# Swapping side chains in a minibinder against an RlpA-like protein

A tryptophan sat in a loop near the target's N-terminus, offering a broad aromatic ring for a binder to lean against. The target was an RlpA-like double-psi beta-barrel domain-containing protein, and the binder was a helical miniprotein of 73 residues. All structures and binding outcomes here were computed, with none measured by experiment.

Target sequence: MRLTRWSGVVAAAVIGLAFGTGTAHADIPIGKSMSGKATYYNDKGYGACGTLIDASSQDLVAVSPAWWTSANPNNDPLCKGISVQVTYQGKTIKVPVRDKCLSCDATHIDLSQTAFLKFAPLNVGVINGITWKFVK

Starting binder: QELSEEEKAAIFWRGLSTISHSEARQIANAFREMETEEEQEAYFQELVEKYPILSLLTLEDVKEGYRQIGWLQ

A model of the two together, with the target as the first chain:
Amino acid sequence: MRLTRWSGVVAAAVIGLAFGTGTAHADIPIGKSMSGKATYYNDKGYGACGTLIDASSQDLVAVSPAWWTSANPNNDPLCKGISVQVTYQGKTIKVPVRDKCLSCDATHIDLSQTAFLKFAPLNVGVINGITWKFVK
Amino acid sequence: QELSEEEKAAIFWRGLSTISHSEARQIANAFREMETEEEQEAYFQELVEKYPILSLLTLEDVKEGYRQIGWLQ
Repeated sequence: MRLTRWSGVVAAAVIGLAFGTGTAHADIPIGKSMSGKATYYNDKGYGACGTLIDASSQDLVAVSPAWWTSANPNNDPLCKGISVQVTYQGKTIKVPVRDKCLSCDATHIDLSQTAFLKFAPLNVGVINGITWKFVK
Repeated sequence: QELSEEEKAAIFWRGLSTISHSEARQIANAFREMETEEEQEAYFQELVEKYPILSLLTLEDVKEGYRQIGWLQ
């Protein structure tokens, strides 16, 4: 169960097949509620939006490759004022999209450590049964 | 015989699937902090010893993969 959080093979397949699939999106579905799971990460470095992030201390989220459309992720619409609103067990938070989660399927989000801690202790690892949506 | 851009990307992504997400980002951070291409090439050779699949790629192929993720400029 201690698998890596990402897979380059999955991301490459999404890039190669993004056009014409039901999960590849040219438009970000603002306000559309989705059901899925959240994991967390605590990396420091440049995120997919090209800005320096620290997932151990800053509230932010990485989302599936399925939602990214630009060849240069730094210029992607997701990087231009888009956040994820996440609800779990009656608690709701809003966190900016700053990164791509290479191993996430479409409805799986990877929260920064600080954002995840608002919902559960880190030893939980994965919270199932979240609802979330893209918001401005 | 020269690899296509699609083949290079597939090899890069397969390489990333073999290591932790944190390790993959730390590699990109290391490349970004190095001042010279000579330093980056030496580091790349260390990575190839550790991850033999990367021997199919050049330093520039790996850097381009990271640029497509957005972790390198």

That tryptophan, target W6, initially lay against binder L16, H21 and A24. The binder's second helix faced target residues D43 to Y46, while binder W13 and I69 rested on target L102. Each variant below made one swap in the baseline, meaning the best design so far, and was compared with it.

## N29P

N29P was predicted to bind far worse. Binder N29, in helix 2, had hydrogen-bonded to the backbone of target K44, and the variant could not be docked with confidence. Proline cannot make that side-chain bond and tends to disrupt helices, so either effect may have contributed.

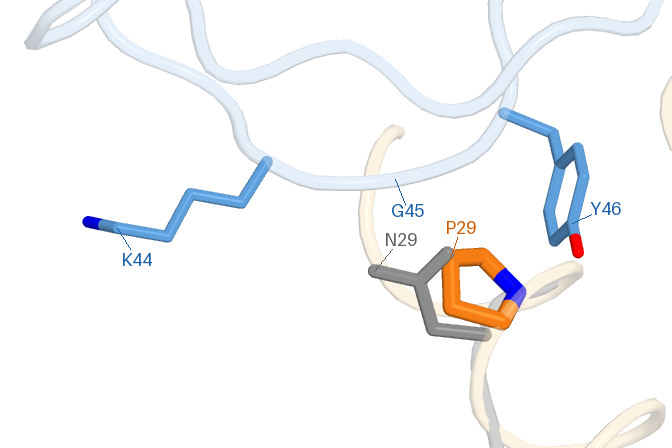
N29P overlaid on the baseline pose near target K44, G45 and Y46, with the old side chain gray, the new one orange and target residues blue. These views use one predicted model apiece and draw its polar contacts as dashes; a bond that most other predictions lack is treated as absent in the text.

## Y66F

Y66F was predicted to be neutral. Neither ring made lasting contact with the target from this spot in binder helix 5. The pose moved, but the tyrosine hydroxyl appeared dispensable, and the baseline stood.

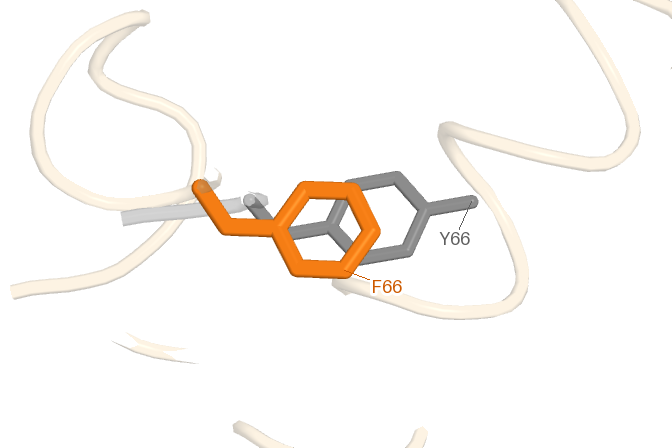
Y66F, with no target residue near enough to draw.

## T36D

T36D left predicted binding about the same and was not kept. This binder loop position had no consistent target contact before or after. The pose changed, but the added negative charge found no steady partner.

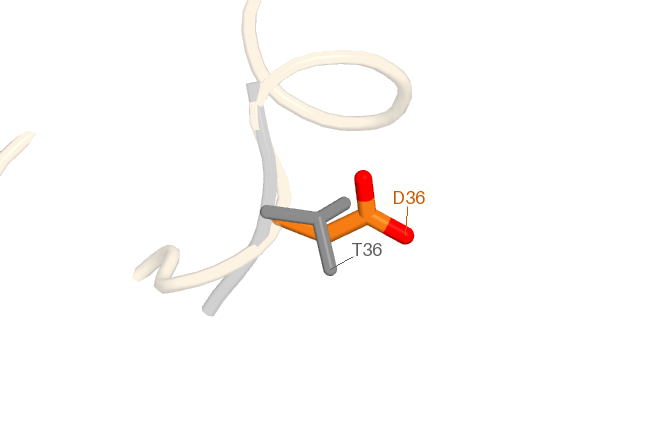
T36D, with the old binder overlaid on the new pose and no target residue in range.

## S22A

By the score, S22A was level with the baseline. Serine and alanine both just grazed target D43 from binder helix 2, although the pose shifted. The hydroxyl seemed to contribute little, and serine stayed.

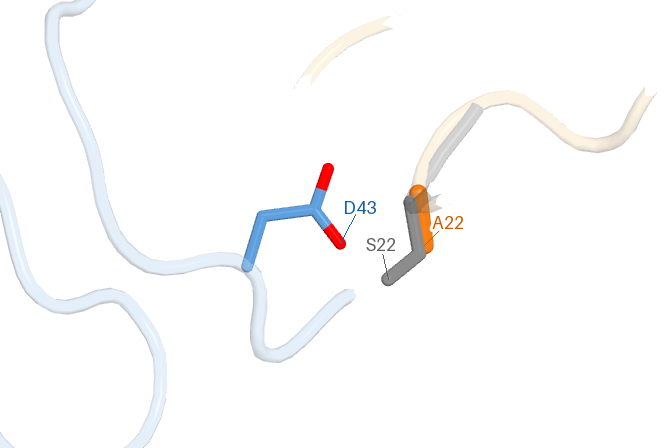
S22A beside target D43.

## W71L

W71L was expected to be a much weaker binder. Binder W71, in the C-terminal loop, had packed on target G47, and leucine gave no reliable pose. Glycine leaves its backbone exposed to a flat ring, and the smaller, branched leucine probably could not cover that surface as tryptophan did.

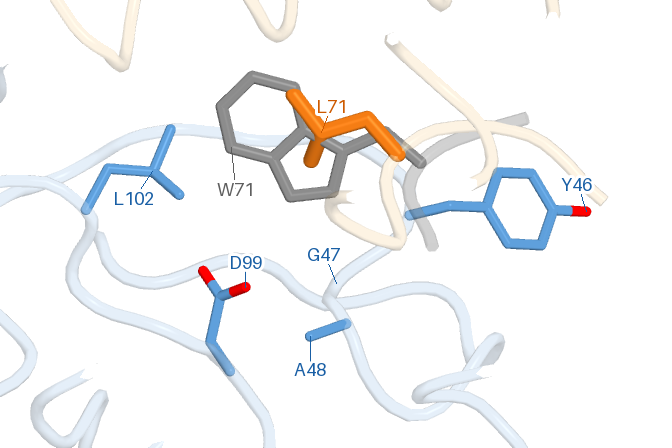
W71L overlaid on the baseline pose near target Y46, G47, D99 and L102.

## R25V

R25V was predicted to be strongly deleterious. From helix 2, binder R25 had packed on target D43, formed salt bridges with target D43 and D99, and hydrogen-bonded to the target's Y46 backbone. Valine has neither the reach nor the charge for this network, which plausibly explains why no convincing complex emerged.

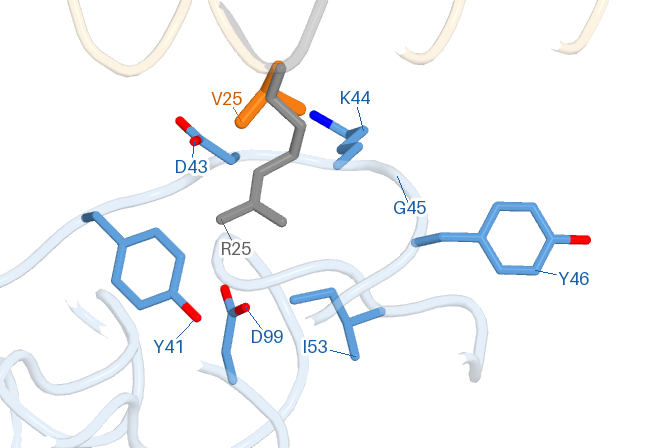
R25V overlaid on the baseline pose near target D43, Y46 and D99.

## L16A

L16A was predicted to bind about as well as the baseline and was set aside. Shortening this side chain in binder helix 1 removed its packing on target W6, and the pose moved. That particular contact therefore seemed expendable.

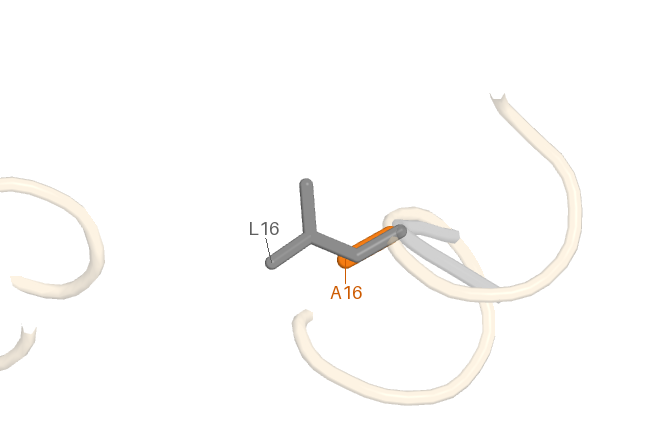
L16A, with the old binder overlaid on the new pose and no target residue close by.

## I19M

I19M was a far better predicted binder and became the baseline. Isoleucine, in the binder loop between helices 1 and 2, had only brushed target W6, and methionine made no steady target contact at all. Direct contacts thus did not explain the gain. An unbranched, flexible side chain may have let the loop settle differently, but this was only a possibility.

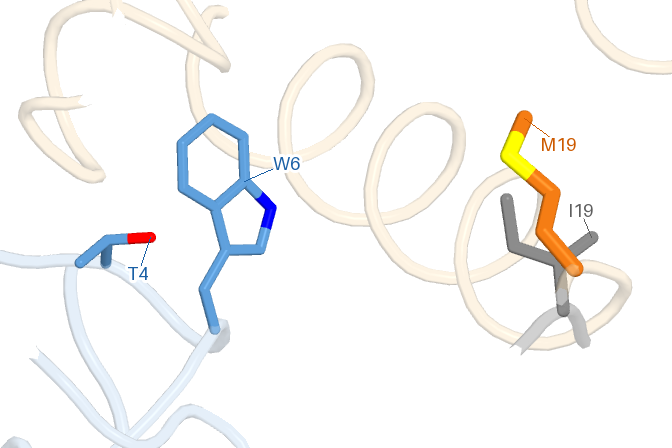
I19M near target T4 and W6.

## R25F

R25F was predicted to bind much worse. In a shifted pose, the ring packed along target D43 to G47 and against target I53. Binder H21 also gained packing on target Y41, and binder S22 a hydrogen bond to target D43.

However, arginine's salt bridges and its bond to the target's Y46 backbone were gone. Broader packing apparently could not replace charge pairing in this acidic patch.

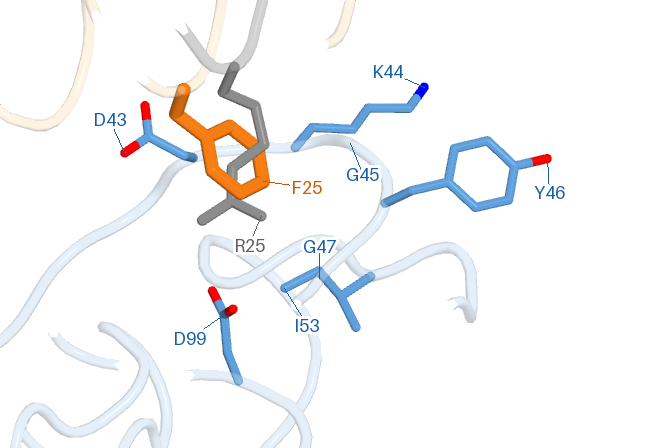
R25F among target D43, K44, G45, Y46, G47, I53 and D99.

## W71F

W71F was far inferior by the score and yielded no trustworthy pose. In the current baseline, binder W71 packed on target G47 and L102 and hydrogen-bonded to target D99. Phenylalanine is aromatic too, but it is smaller and lacks the indole NH, suggesting that ring size, hydrogen bonding or both mattered.

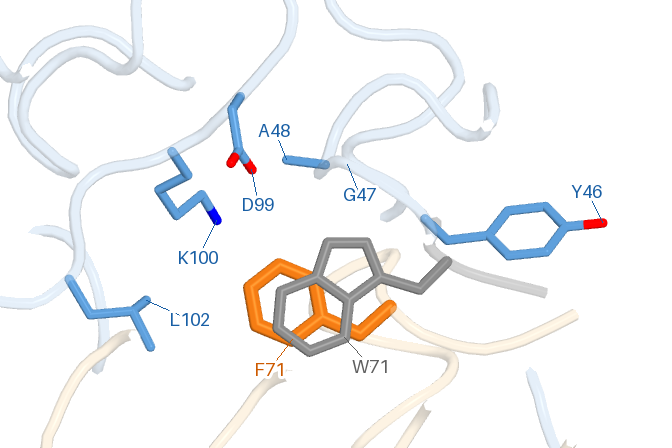
W71F near target G47, D99 and L102.

## R25V, revisited

Made in the baseline carrying M19, R25V was again a far poorer predicted binder. Binder R25 had still engaged target D43, D99 and Y46, and valine again left the docking uncertain. The improved loop evidently did not make the arginine optional.

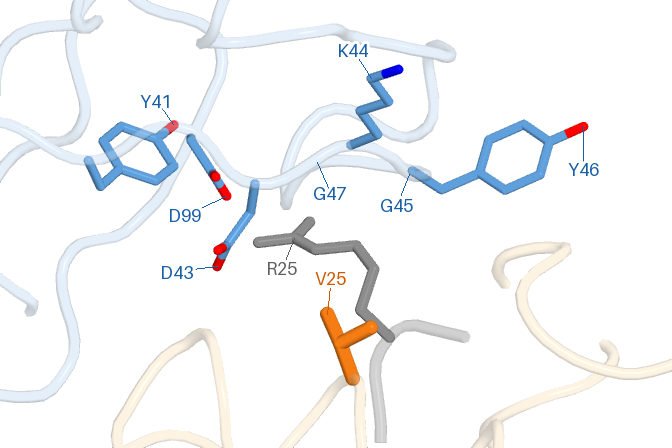
R25V near target D43, Y46 and D99.

## I69T

I69T was expected to be a weaker binder. Threonine still packed on target L102 from binder helix 5, as isoleucine had, and binder Q68 gained a hydrogen bond to the target's W6 backbone. The likely cost was a smaller, more polar surface against the leucine: the contact survived, but with less favorable chemistry.

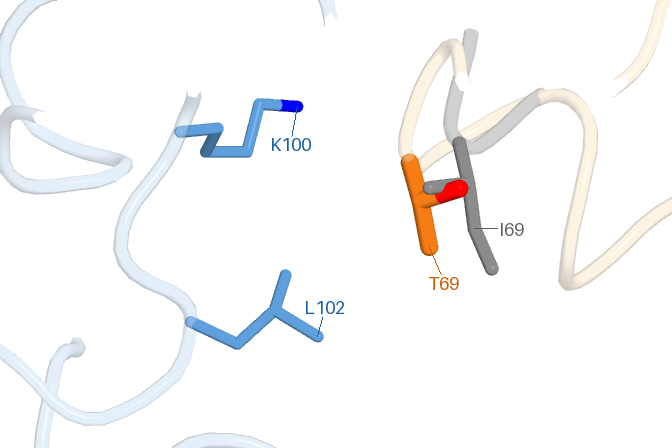
I69T beside target K100 and L102.

## I69D

I69D was predicted to bind far worse, and no dependable pose was found. Aspartate put a charge where binder I69 had packed on target L102. Together with the threonine result, this suggested that the more polar the side chain, the less it suited this hydrophobic contact.

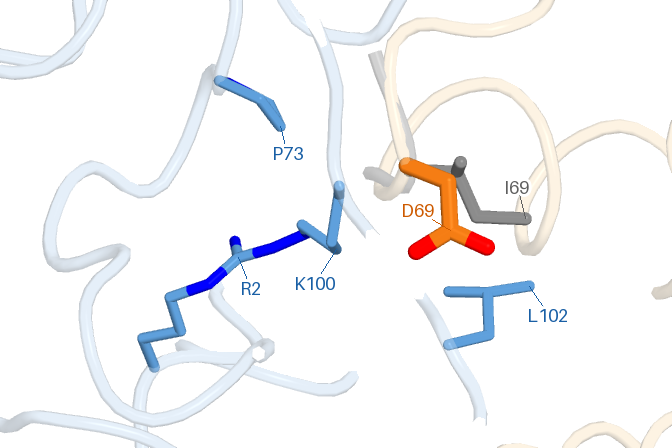
I69D near target R2, P73, K100 and L102.

## H21Q

H21Q was predicted to be beneficial and joined I19M in the baseline. Both histidine and glutamine hydrogen-bonded to target D43 from binder helix 2, so the contacts gave no clear reason for the gain. The more flexible glutamine may have made that bond with better geometry.

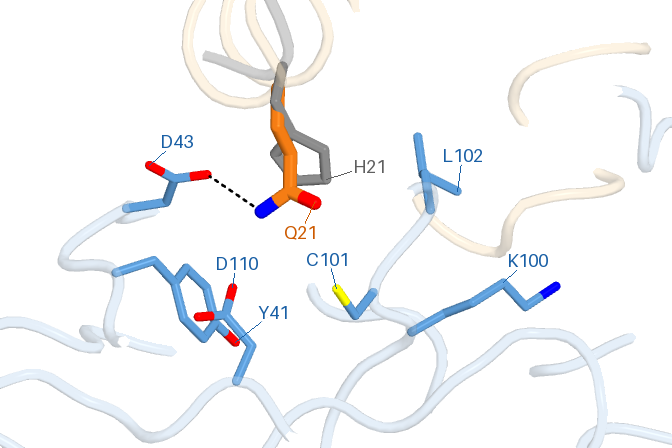
H21Q among target Y41, D43, K100, L102 and D110.

## G65L

G65L was a much poorer predicted binder. Glycine in binder helix 5 had lightly touched target W6, whereas leucine held no steady contact and the pose shifted. Target W6 lost its packing with binder A9, F12 and Q68 and met binder Q21, A24 and W71 instead. The added bulk may have crowded the tryptophan out of a more favorable seat.

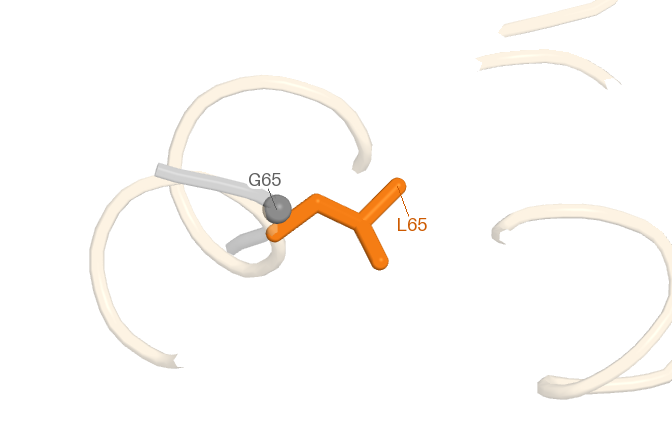
G65L, with the old binder overlaid on the new pose and no target residue near enough to show.

## R25K

R25K was predicted to bind worse. Lysine kept the packing on target D43 and the salt bridges to target D43 and D99, but lost the hydrogen bond to the target's Y46 backbone. New contacts from binder Q21 to target K100, and from binder E64 to target R5 and W6, did not compensate.

The drop was milder than with valine or phenylalanine. Positive charge seemed to do much of the work, with arginine's forked guanidinium group adding a backbone bond that lysine did not make.

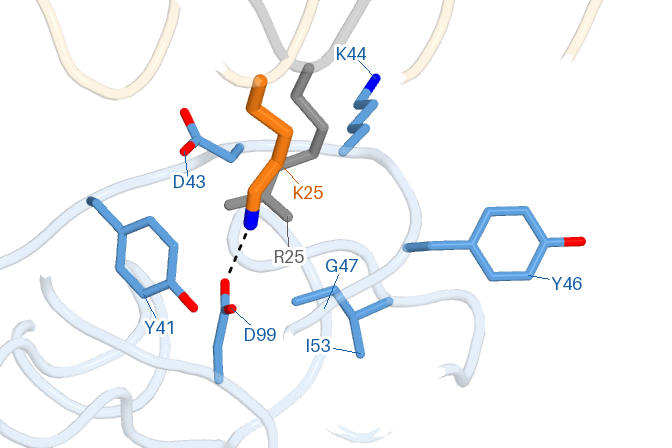
R25K near target D43, Y46 and D99.

## W71F, revisited

With Q21 now present, W71F was again expected to be a far weaker binder. This time a pose emerged, in which phenylalanine kept the packing on target G47 but lost target L102 and the hydrogen bond to target D99. Binder Q68 and I69 also lost their backbone hydrogen bonds to target K100.

Binder Q21 picked up contacts with target K100 and L102, while binder K8 came close to the like-charged target R5. The tryptophan thus appeared to help position the neighboring stretch of the binder as well.

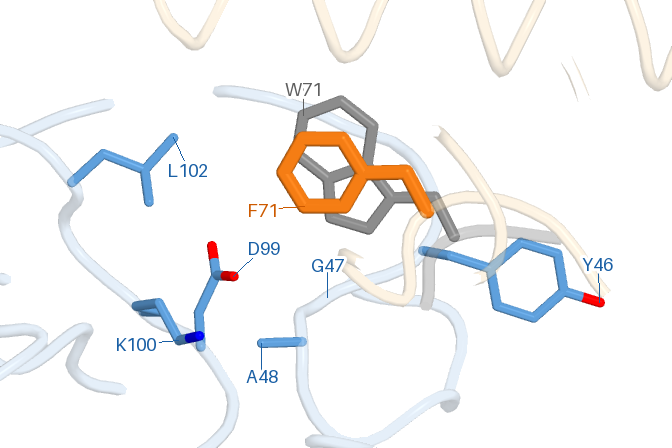
W71F beside target G47, D99, K100 and L102.

## S22V

S22V was inferior by the score. Valine packed on target D43, which serine had hardly reached, and binder R25 gained packing on target G45. Since alanine had been tolerated earlier, the trouble may have been extra nonpolar bulk beside the carboxylate, or valine's poorer fit in a helix.

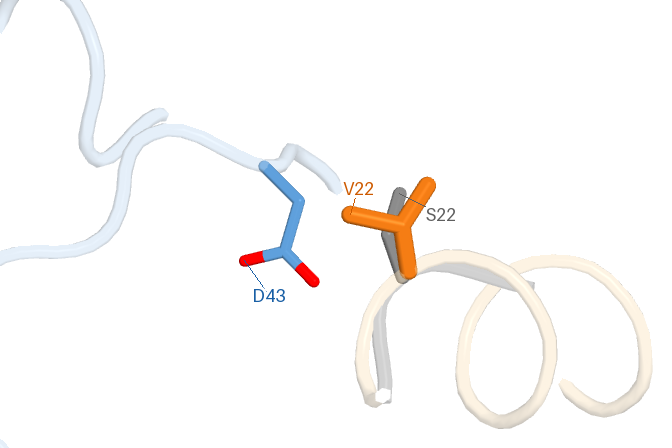
S22V next to target D43.

## D61E

D61E was predicted to be neutral, leaving the baseline unchanged. Both acidic side chains in binder helix 5 only skimmed target W6. Binder Q68 gained a hydrogen bond to the target's W6 backbone, with no evident benefit.

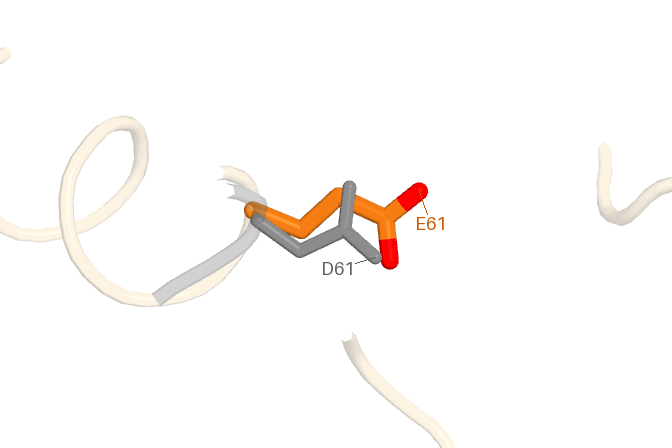
D61E, with no target residue within drawing range.

## The resulting design

The best design was I19M/H21Q. It was predicted to bind far better than the starting binder, and its interface was modelled with confidence.

Final binder: QELSEEEKAAIFWRGLSTMSQSEARQIANAFREMETEEEQEAYFQELVEKYPILSLLTLEDVKEGYRQIGWLQ

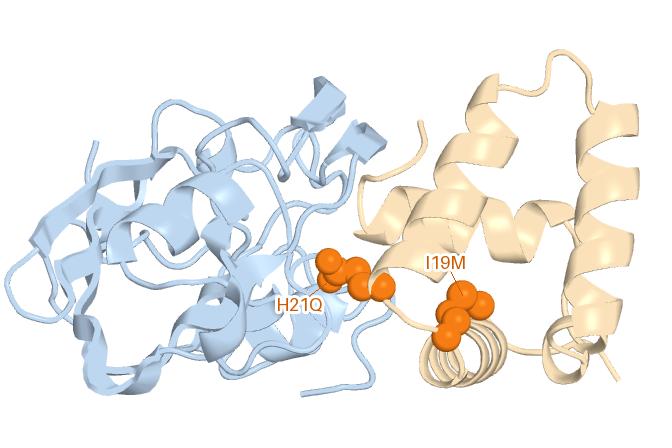
The whole final complex, with the target pale blue, the binder pale orange and the I19M/H21Q side chains as orange spheres.

## What this target wants from a binder

The predictions favored arginine at binder position 25, pairing with target D43 and D99 and reaching the target's Y46 backbone. Along the same helix, they preferred glutamine to histidine at 21 and a small residue at 22. Binder N29 bonded to the target's K44 backbone, and binder R32 packed on target Y46.

Near the binder's C-terminus, they favored tryptophan at 71, spanning target G47, L102 and D99, and hydrophobic isoleucine at 69, which shared target L102 with binder W13. Target W6 rested on binder A9, F12 and Q68, an arrangement that glycine at binder position 65 seemed to permit. Methionine at binder position 19 gave the largest predicted gain despite having no steady target contact.

The models argued against replacing binder R25 or W71, even with similar residues, and against polar side chains at 69, proline at 29, leucine at 65 and valine at 22. New contacts alone did not signal better predicted binding, since several variants gained some and still fell behind.